# Redesigning a minibinder for a Marinimicrobium nucleotidyltransferase-like protein

The target is a nucleotidyltransferase-like protein from Marinimicrobium.

Target sequence: MTNNDLDRLSAHLANRFPELEICALIGSRARGDAHPDSDWDFAIQWVKAPNDTWSTLTQTETLRLDLANWLSVPAEAIDLVELPTAGLAMRAAVAEEGLPLITRLPWFHFLSRTWRDLEEHYWNDVYAA

Starting binder: SVSREMAEQEIREKEEKIRRLERRRAEADEDDERERERRRALERLEFVLRRFIAALRRYLERL

Structure prediction before any mutation:
């Protein structure tokens, strides 16, 4: 995916999904080592989680279908990672390699929280030594 | 912008922290195995901080 394609997708997502506060390309497509058959992996976070799981599932499935259409791939080729439920290892991978398509303040806060948690983890190693 | 200023401030703070860690690492007694383990742990922490700075720079490039 070119930088121009990233900008076009970013504009599309911002217009179509105003409740989507984080969307970052991750995985092999973000690293640049994807095969033509590789999945498209995205990390996401919605502005407000609905009070029930059903509403969140609906938003996420709608986004998956929209991305599949935009990319001209089967819906099964789109993998979405919901950051509020991700463990530290996944958060670290997203923070390290993720290419943000939405650059509003929540992305900065996600980076800050994740690296703070990683830093604390590594400080424990320093003290244990 | 506020986002740019926040990211730039965070980068400066982490760069200063790296400098402090580098001084700490340089002061470690090389003859002590416990100190060598601490030195290696500090190196890993510095690496993590540098990766964070890189991520913040990518964020700034997209603003």
């Amino acid at each position: 995916m070119t930088n121009n394609d990233l900008d076009r997708l970013s504009a599309h997502l911002a217009n179509r999904f105003p409740e989507l506060e984080i969307c970052a390309l991750i995985g092999s497509r973000a690293r640049g080592d994807a095969h033509p058959d590789s999945d498209w992996d995205f990390a996401i976070q919605w502005v407000k989680a609905p009070n029930d799981t059903w509403s969140t599932l609906t938003q996420t499935e709608t986004l998956r279908l929209d991305l599949a259409n935009w990319l001209s791939v089967p819906a099964e080729a789109i993998d979405l990672v919901e950051l509020p439920t991700a463990g530290l290892a996944m958060r670290a991978a997203v923070a390290e390699e993720g290419l943000p398509l939405i650059t509003r303040l929540p992305w900065f806060h996600f980076l800050s929280r994740t690296w703070r948690d990683l830093e604390e983890h590594y400080w424990n190693d320093v003290y244990a030594a | 912008s506020v986002s740019r200023e926040m990211a730039e401030q965070e980068i400066r703070e982490k760069e200063e922290k790296i400098r402090r860690l580098e001084r700490r690492r340089a002061e470690a007694d090389e003859d002590d195995e416990r100190e060598r383990e601490r030195r290696r742990a500090l190196e890993r922490l510095e690496f993590v901080l540098r990766r964070f700075i890189a991520a913040l720079r990518r964020y700034l490039e997209r603003l």

All structures and binding effects here are computational predictions, not experimental measurements.

## 1. Leucine in place of Ala7

Ala7, in the binder's first helix, rests against the target's Phe108. For this variant, predicted affinity declines sharply. No reliable pose emerges, which suggests there is too little room beside the ring for leucine.

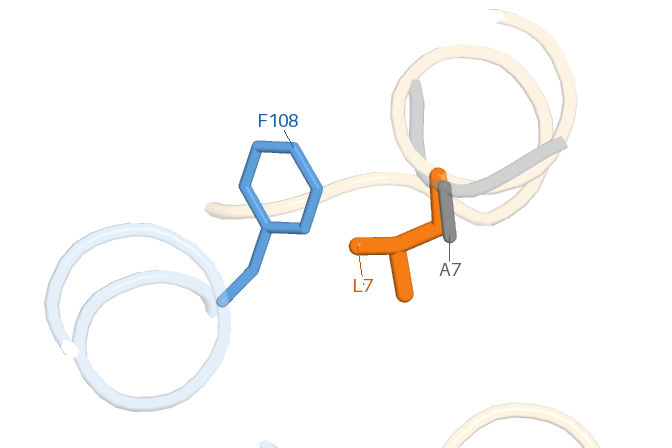
Leucine in place of Ala7, overlaid on the earlier pose near target Phe108, with the old side chain gray, the new orange and target residues blue. Each close-up shows one of several predicted models, with close polar atoms joined by dashes; a bond that most other predictions lack is treated as absent in the text.

## 2. Alanine in place of Val48

Val48, in the second helix, touches the target's Trp115 and Tyr122. Carrying alanine, the binder improves in predicted binding and becomes the working design. Alanine keeps both contacts, while binder Leu45 trades target Glu119 for Trp115. The smaller side chain may let the helix settle more comfortably against these rings.

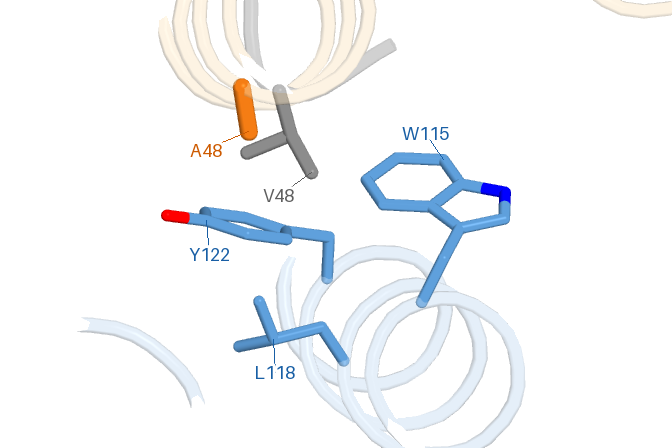
Alanine in place of Val48, with target Trp115, Leu118 and Tyr122.

## 3. Leucine in place of Tyr59

Tyr59, late in the second helix, lies against the target's Thr103, Trp107 and Phe108. In short, the prediction for leucine is much worse. It reaches the same residues, but binder Arg58 loses a hydrogen bond to the target backbone and Arg62 its salt bridge to target Asp7. A hydrophobic side chain alone apparently cannot replace tyrosine.

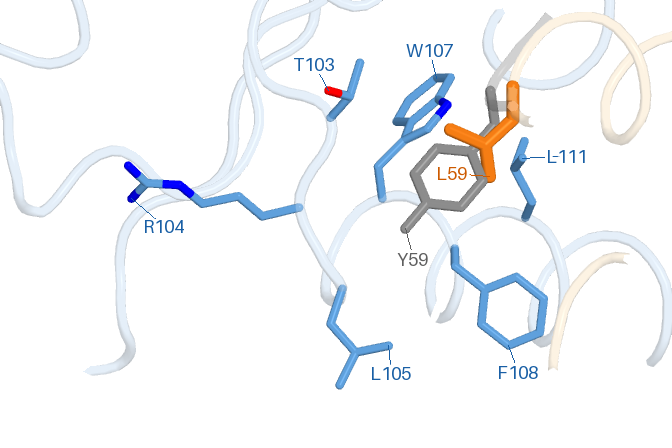
Leucine in place of Tyr59, with target Thr103, Trp107 and Phe108.

## 4. Alanine in place of Arg24, arginine in place of Glu37

Arg24, in the first helix, leans on the target's Trp123, and Glu37, in the second, grazes target Ala129. Introduced together, these substitutions impair predicted binding. Ala24 has no lasting contact, and Arg37 remains marginal. Uncovering the tryptophan could be costly, but so could the charge reversal.

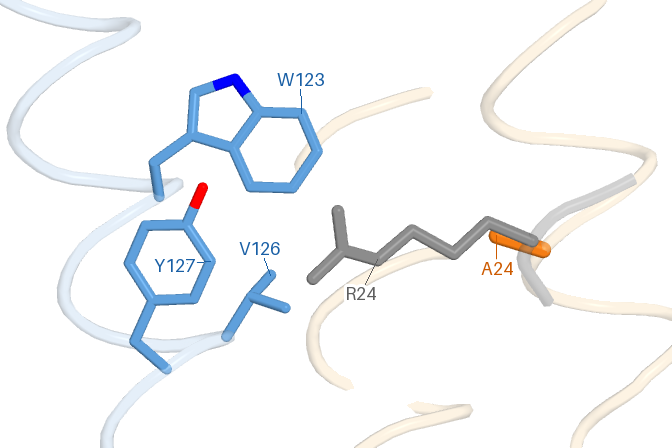
Alanine in place of Arg24, with target Trp123, Val126 and Tyr127.

## 5. Lysine in place of Leu42

Leu42, in the second helix, meets the target's Trp123 and Val126. With lysine, the model gives a far looser binder than the working design, without a dependable pose. Pressing a charged group into this nonpolar patch probably costs too much in lost hydration.

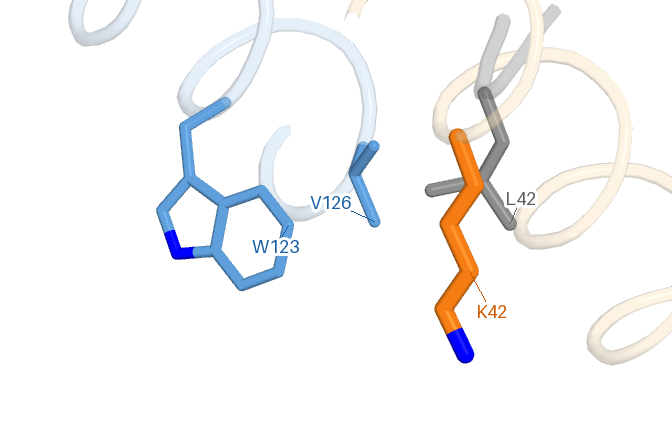
Lysine in place of Leu42, with target Trp123 and Val126.

## 6. Asparagine in place of Arg62

Near the binder's C-terminus, Arg62 forms a salt bridge with target Asp7, hydrogen-bonds to Ser10 and the Pro100 backbone, and touches Thr103. For the asparagine variant, computed affinity declines. Asn62 keeps only Thr103, adding a hydrogen bond through its own backbone. The short amide seems to offer too little in return for arginine's reach.

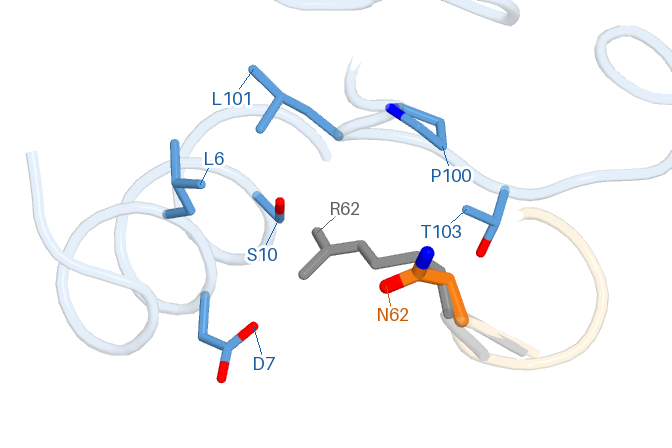
Asparagine in place of Arg62, with target Asp7, Ser10, Pro100 and Thr103.

## 7. Isoleucine in place of Ala41

Ala41, in the second helix, faces the target's Asp125 and Val126. Carrying isoleucine, the binder is predicted to bind better, and this becomes the working design. Ile41 keeps both neighbors and probably covers the valine more fully. Binder Arg38 gains a hydrogen bond to the backbone of target Ala129, although Ala48 slips away from target Trp115 and Tyr122.

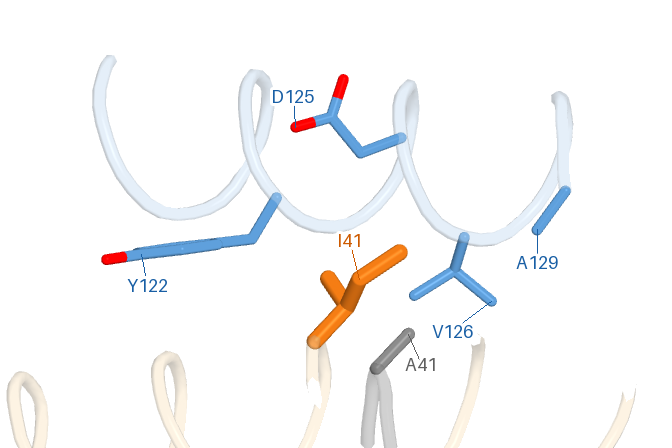
Isoleucine in place of Ala41, with target Tyr122, Asp125, Val126 and Ala129.

## 8. Phenylalanine in place of Leu45

Leu45, midway along the second helix, sits among the target's Trp115, Glu119, Tyr122 and Trp123. If I had to sum up the prediction in a word, it'd be worse. Phenylalanine keeps those partners, but binder Leu42 loses target Trp123. The rigid ring may crowd a site that leucine already fills.

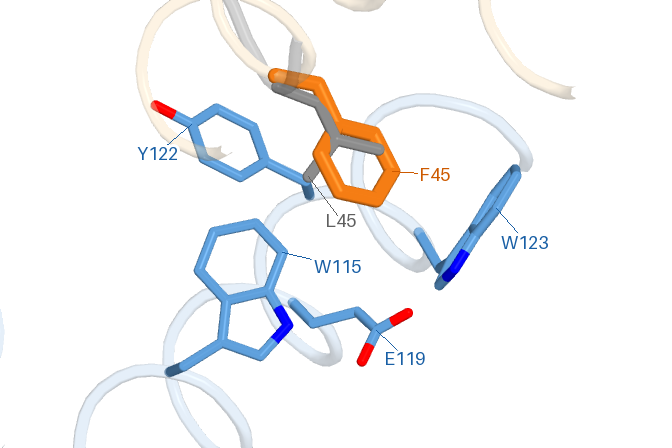
Phenylalanine in place of Leu45, with target Trp115, Glu119, Tyr122 and Trp123.

## 9. Phenylalanine in place of Tyr59

This substitution removes only the hydroxyl from Tyr59, which lies against target Thr103, Trp107 and Phe108. Introduced into the working design, it greatly impairs predicted binding. Phe59 retains these contacts and adds target Arg104, so the contacts do not explain the drop. Leucine also lacks the hydroxyl, suggesting that this group matters. It hydrogen-bonds to the target's Thr103 backbone in the starting model, though not consistently afterward.

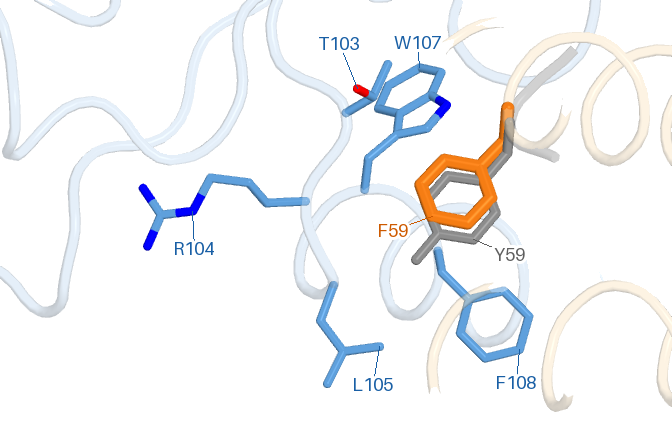
Phenylalanine in place of Tyr59, with target Thr103, Arg104, Trp107 and Phe108.

## 10. Threonine in place of Glu10, valine in place of Leu49

Glu10, in the first helix, touches target Phe108 and hydrogen-bonds to Ser112, while Leu49, in the second, contacts target Trp115. The resulting binder is predicted to be much looser. Thr10 keeps Phe108 but loses the hydrogen bond, and Val49 falls short of the target. Both replacements are shorter and β-branched, so lost reach or less stable helices could be responsible, at either position.

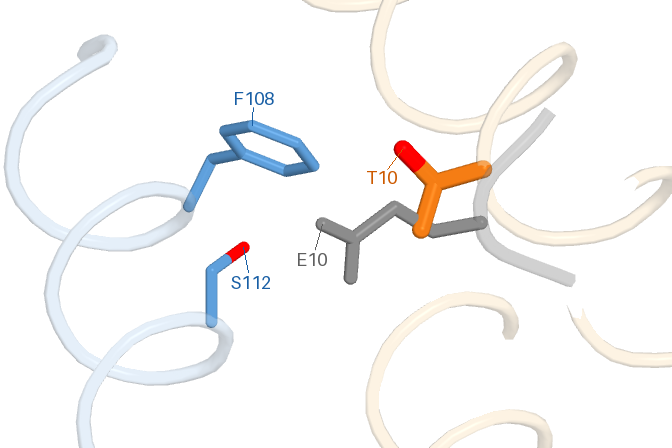
Threonine in place of Glu10, with target Phe108 and Ser112.

## 11. Tyrosine in place of Arg51, valine in place of Leu63

Arg51, in the second helix, forms salt bridges with the target's Glu96 and Glu97. The terminal Leu63 only brushes target Thr103. For this variant, predicted affinity falls steeply, and no convincing pose remains. I suspect the loss of positive charge opposite the glutamates, although that change is not tested alone.

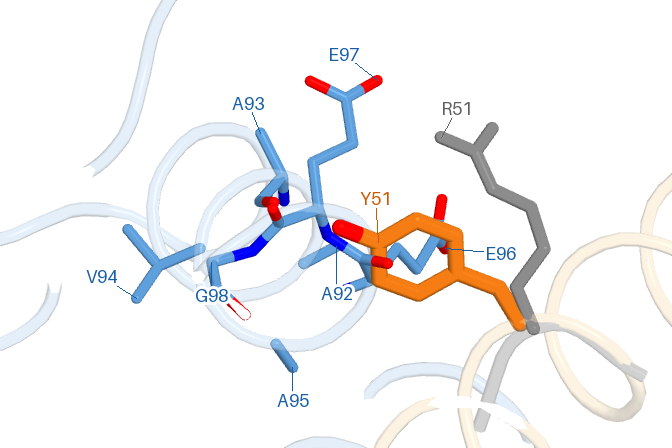
Tyrosine in place of Arg51, overlaid on the earlier pose near target Glu96 and Glu97.

## 12. Phenylalanine in place of Leu49, leucine in place of Tyr59

Leu49 contacts the target's Trp115, and Tyr59 its Thr103, Trp107 and Phe108. Carrying both substitutions, the binder is severely impaired in predicted binding. Its placement is uncertain. Leu59 alone was very costly in variant 3 and could account for this, leaving the effect of Phe49 unknown.

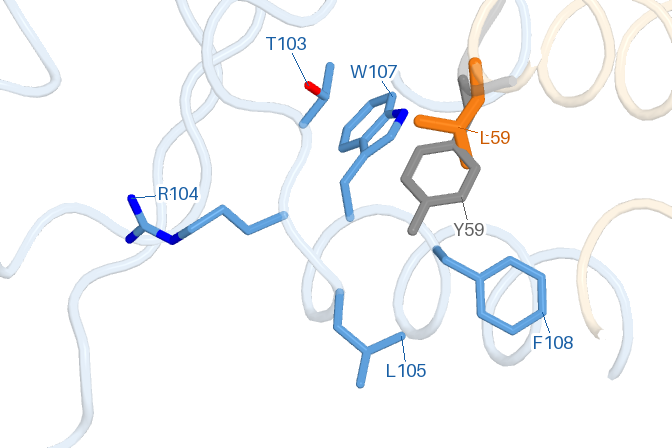
Leucine in place of Tyr59, overlaid on the earlier pose near target Thr103, Trp107 and Phe108.

## 13. Alanine in place of Leu21

Leu21, in the first helix, rests on the target's Trp123. Put briefly, the computed result is far worse. No trustworthy pose is found. A methyl group probably cannot cover the indole, and may also leave a gap between the binder's helices.

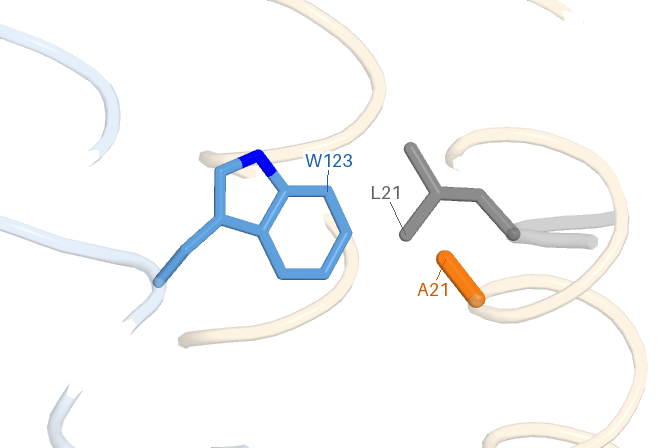
Alanine in place of Leu21, with target Trp123.

## 14. Phenylalanine in place of Leu56, alanine in place of Arg62

Leu56, in the second helix, touches target Phe108 and Leu111, while Arg62 reaches target Asp7, Ser10, Pro100 and Thr103. Together, these substitutions improve predicted binding, giving a new working design. Phe56 keeps leucine's partners and adds target Ser112, whereas Ala62 retains only Thr103.

Arginine's polar contacts are therefore dispensable in this combination. The larger ring may more than repay their loss, or alanine may suit the helix end better than asparagine did, but neither substitution is isolated.

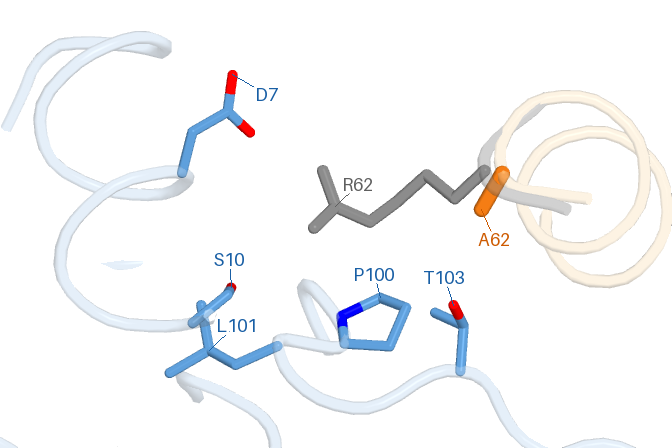
Alanine in place of Arg62, with target Asp7, Ser10, Pro100 and Thr103.

## 15. Phenylalanine in place of Leu45

In the updated working design, Leu45 still sits among target Trp115, Glu119, Tyr122 and Trp123. Here phenylalanine yields a far looser predicted binder, with no credible pose. Along with variant 8, this suggests that the ring fits the site poorly in either background.

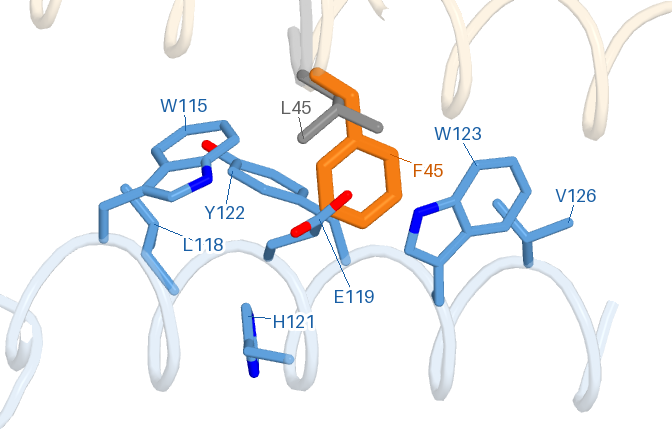
Phenylalanine in place of Leu45, overlaid on the earlier pose near target Trp115, Glu119, Tyr122 and Trp123.

## 16. Arginines in place of Glu37 and Glu43

Both glutamates lie in the second helix, where Glu37 skims target Ala129 and Glu43 has no persistent target contact. For this variant, modelled affinity declines sharply. Arg37 and binder Arg34 now touch Ala129, while Arg43 stays clear, so the contacts offer no explanation. Extra positive charge may destabilize an already arginine-rich helix.

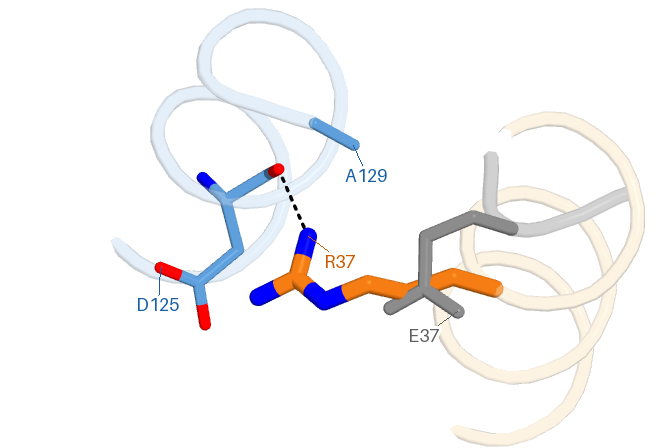
Arginine in place of Glu37, with target Asp125 and Ala129.

## 17. Glutamine in place of Glu22

Glu22, in the first helix, makes no regular contact with the target. Carrying glutamine, the binder is essentially unchanged in predicted binding, and the working design stays as it is. Gln22 also stays off the interface, consistent with this charge mattering little.

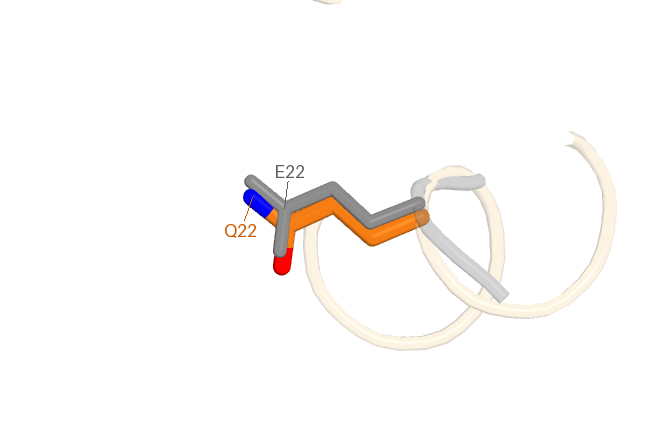
Glutamine in place of Glu22, with no target residue close enough to draw.

## What this target wants from a binder

The best design is variant 14, which carries Ile41, Ala48, Phe56 and Ala62. It is predicted to bind far better than the starting binder, with a confidently modelled interface.

Final binder: SVSREMAEQEIREKEEKIRRLERRRAEADEDDERERERRRILERLEFALRRFIAAFRRYLEAL

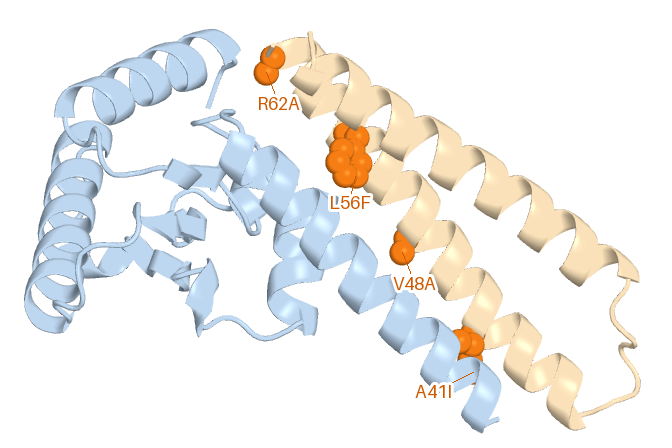
The final complex, with the target pale blue, the binder pale orange and the side chains that differ from the start as orange spheres.

The predictions favor closely fitted hydrophobic side chains along the target's aromatic-rich helical face. Binder Leu21, Ile41, Leu42 and Leu45 cover the stretch around target Tyr122, Trp123 and Val126. Binder Leu49 and Phe52 meet target Trp115, and Phe56, favored together with Ala62, meets target Phe108 and Leu111. Alanine is preferred at binder positions 7 and 48, and tyrosine at 59.

Among polar contacts, the models support keeping binder Arg51 opposite target Glu96 and Glu97, and Glu10 beside target Ser112, although both were changed only in pairs. Binder Lys17 also forms a salt bridge with target Glu119, but is untested.

The predictions argue against extra bulk at binder positions 7 and 45, lysine at 42, trimming Leu21 and replacing Tyr59, even with phenylalanine. They also disfavor asparagine at 62 and both combinations containing Arg37.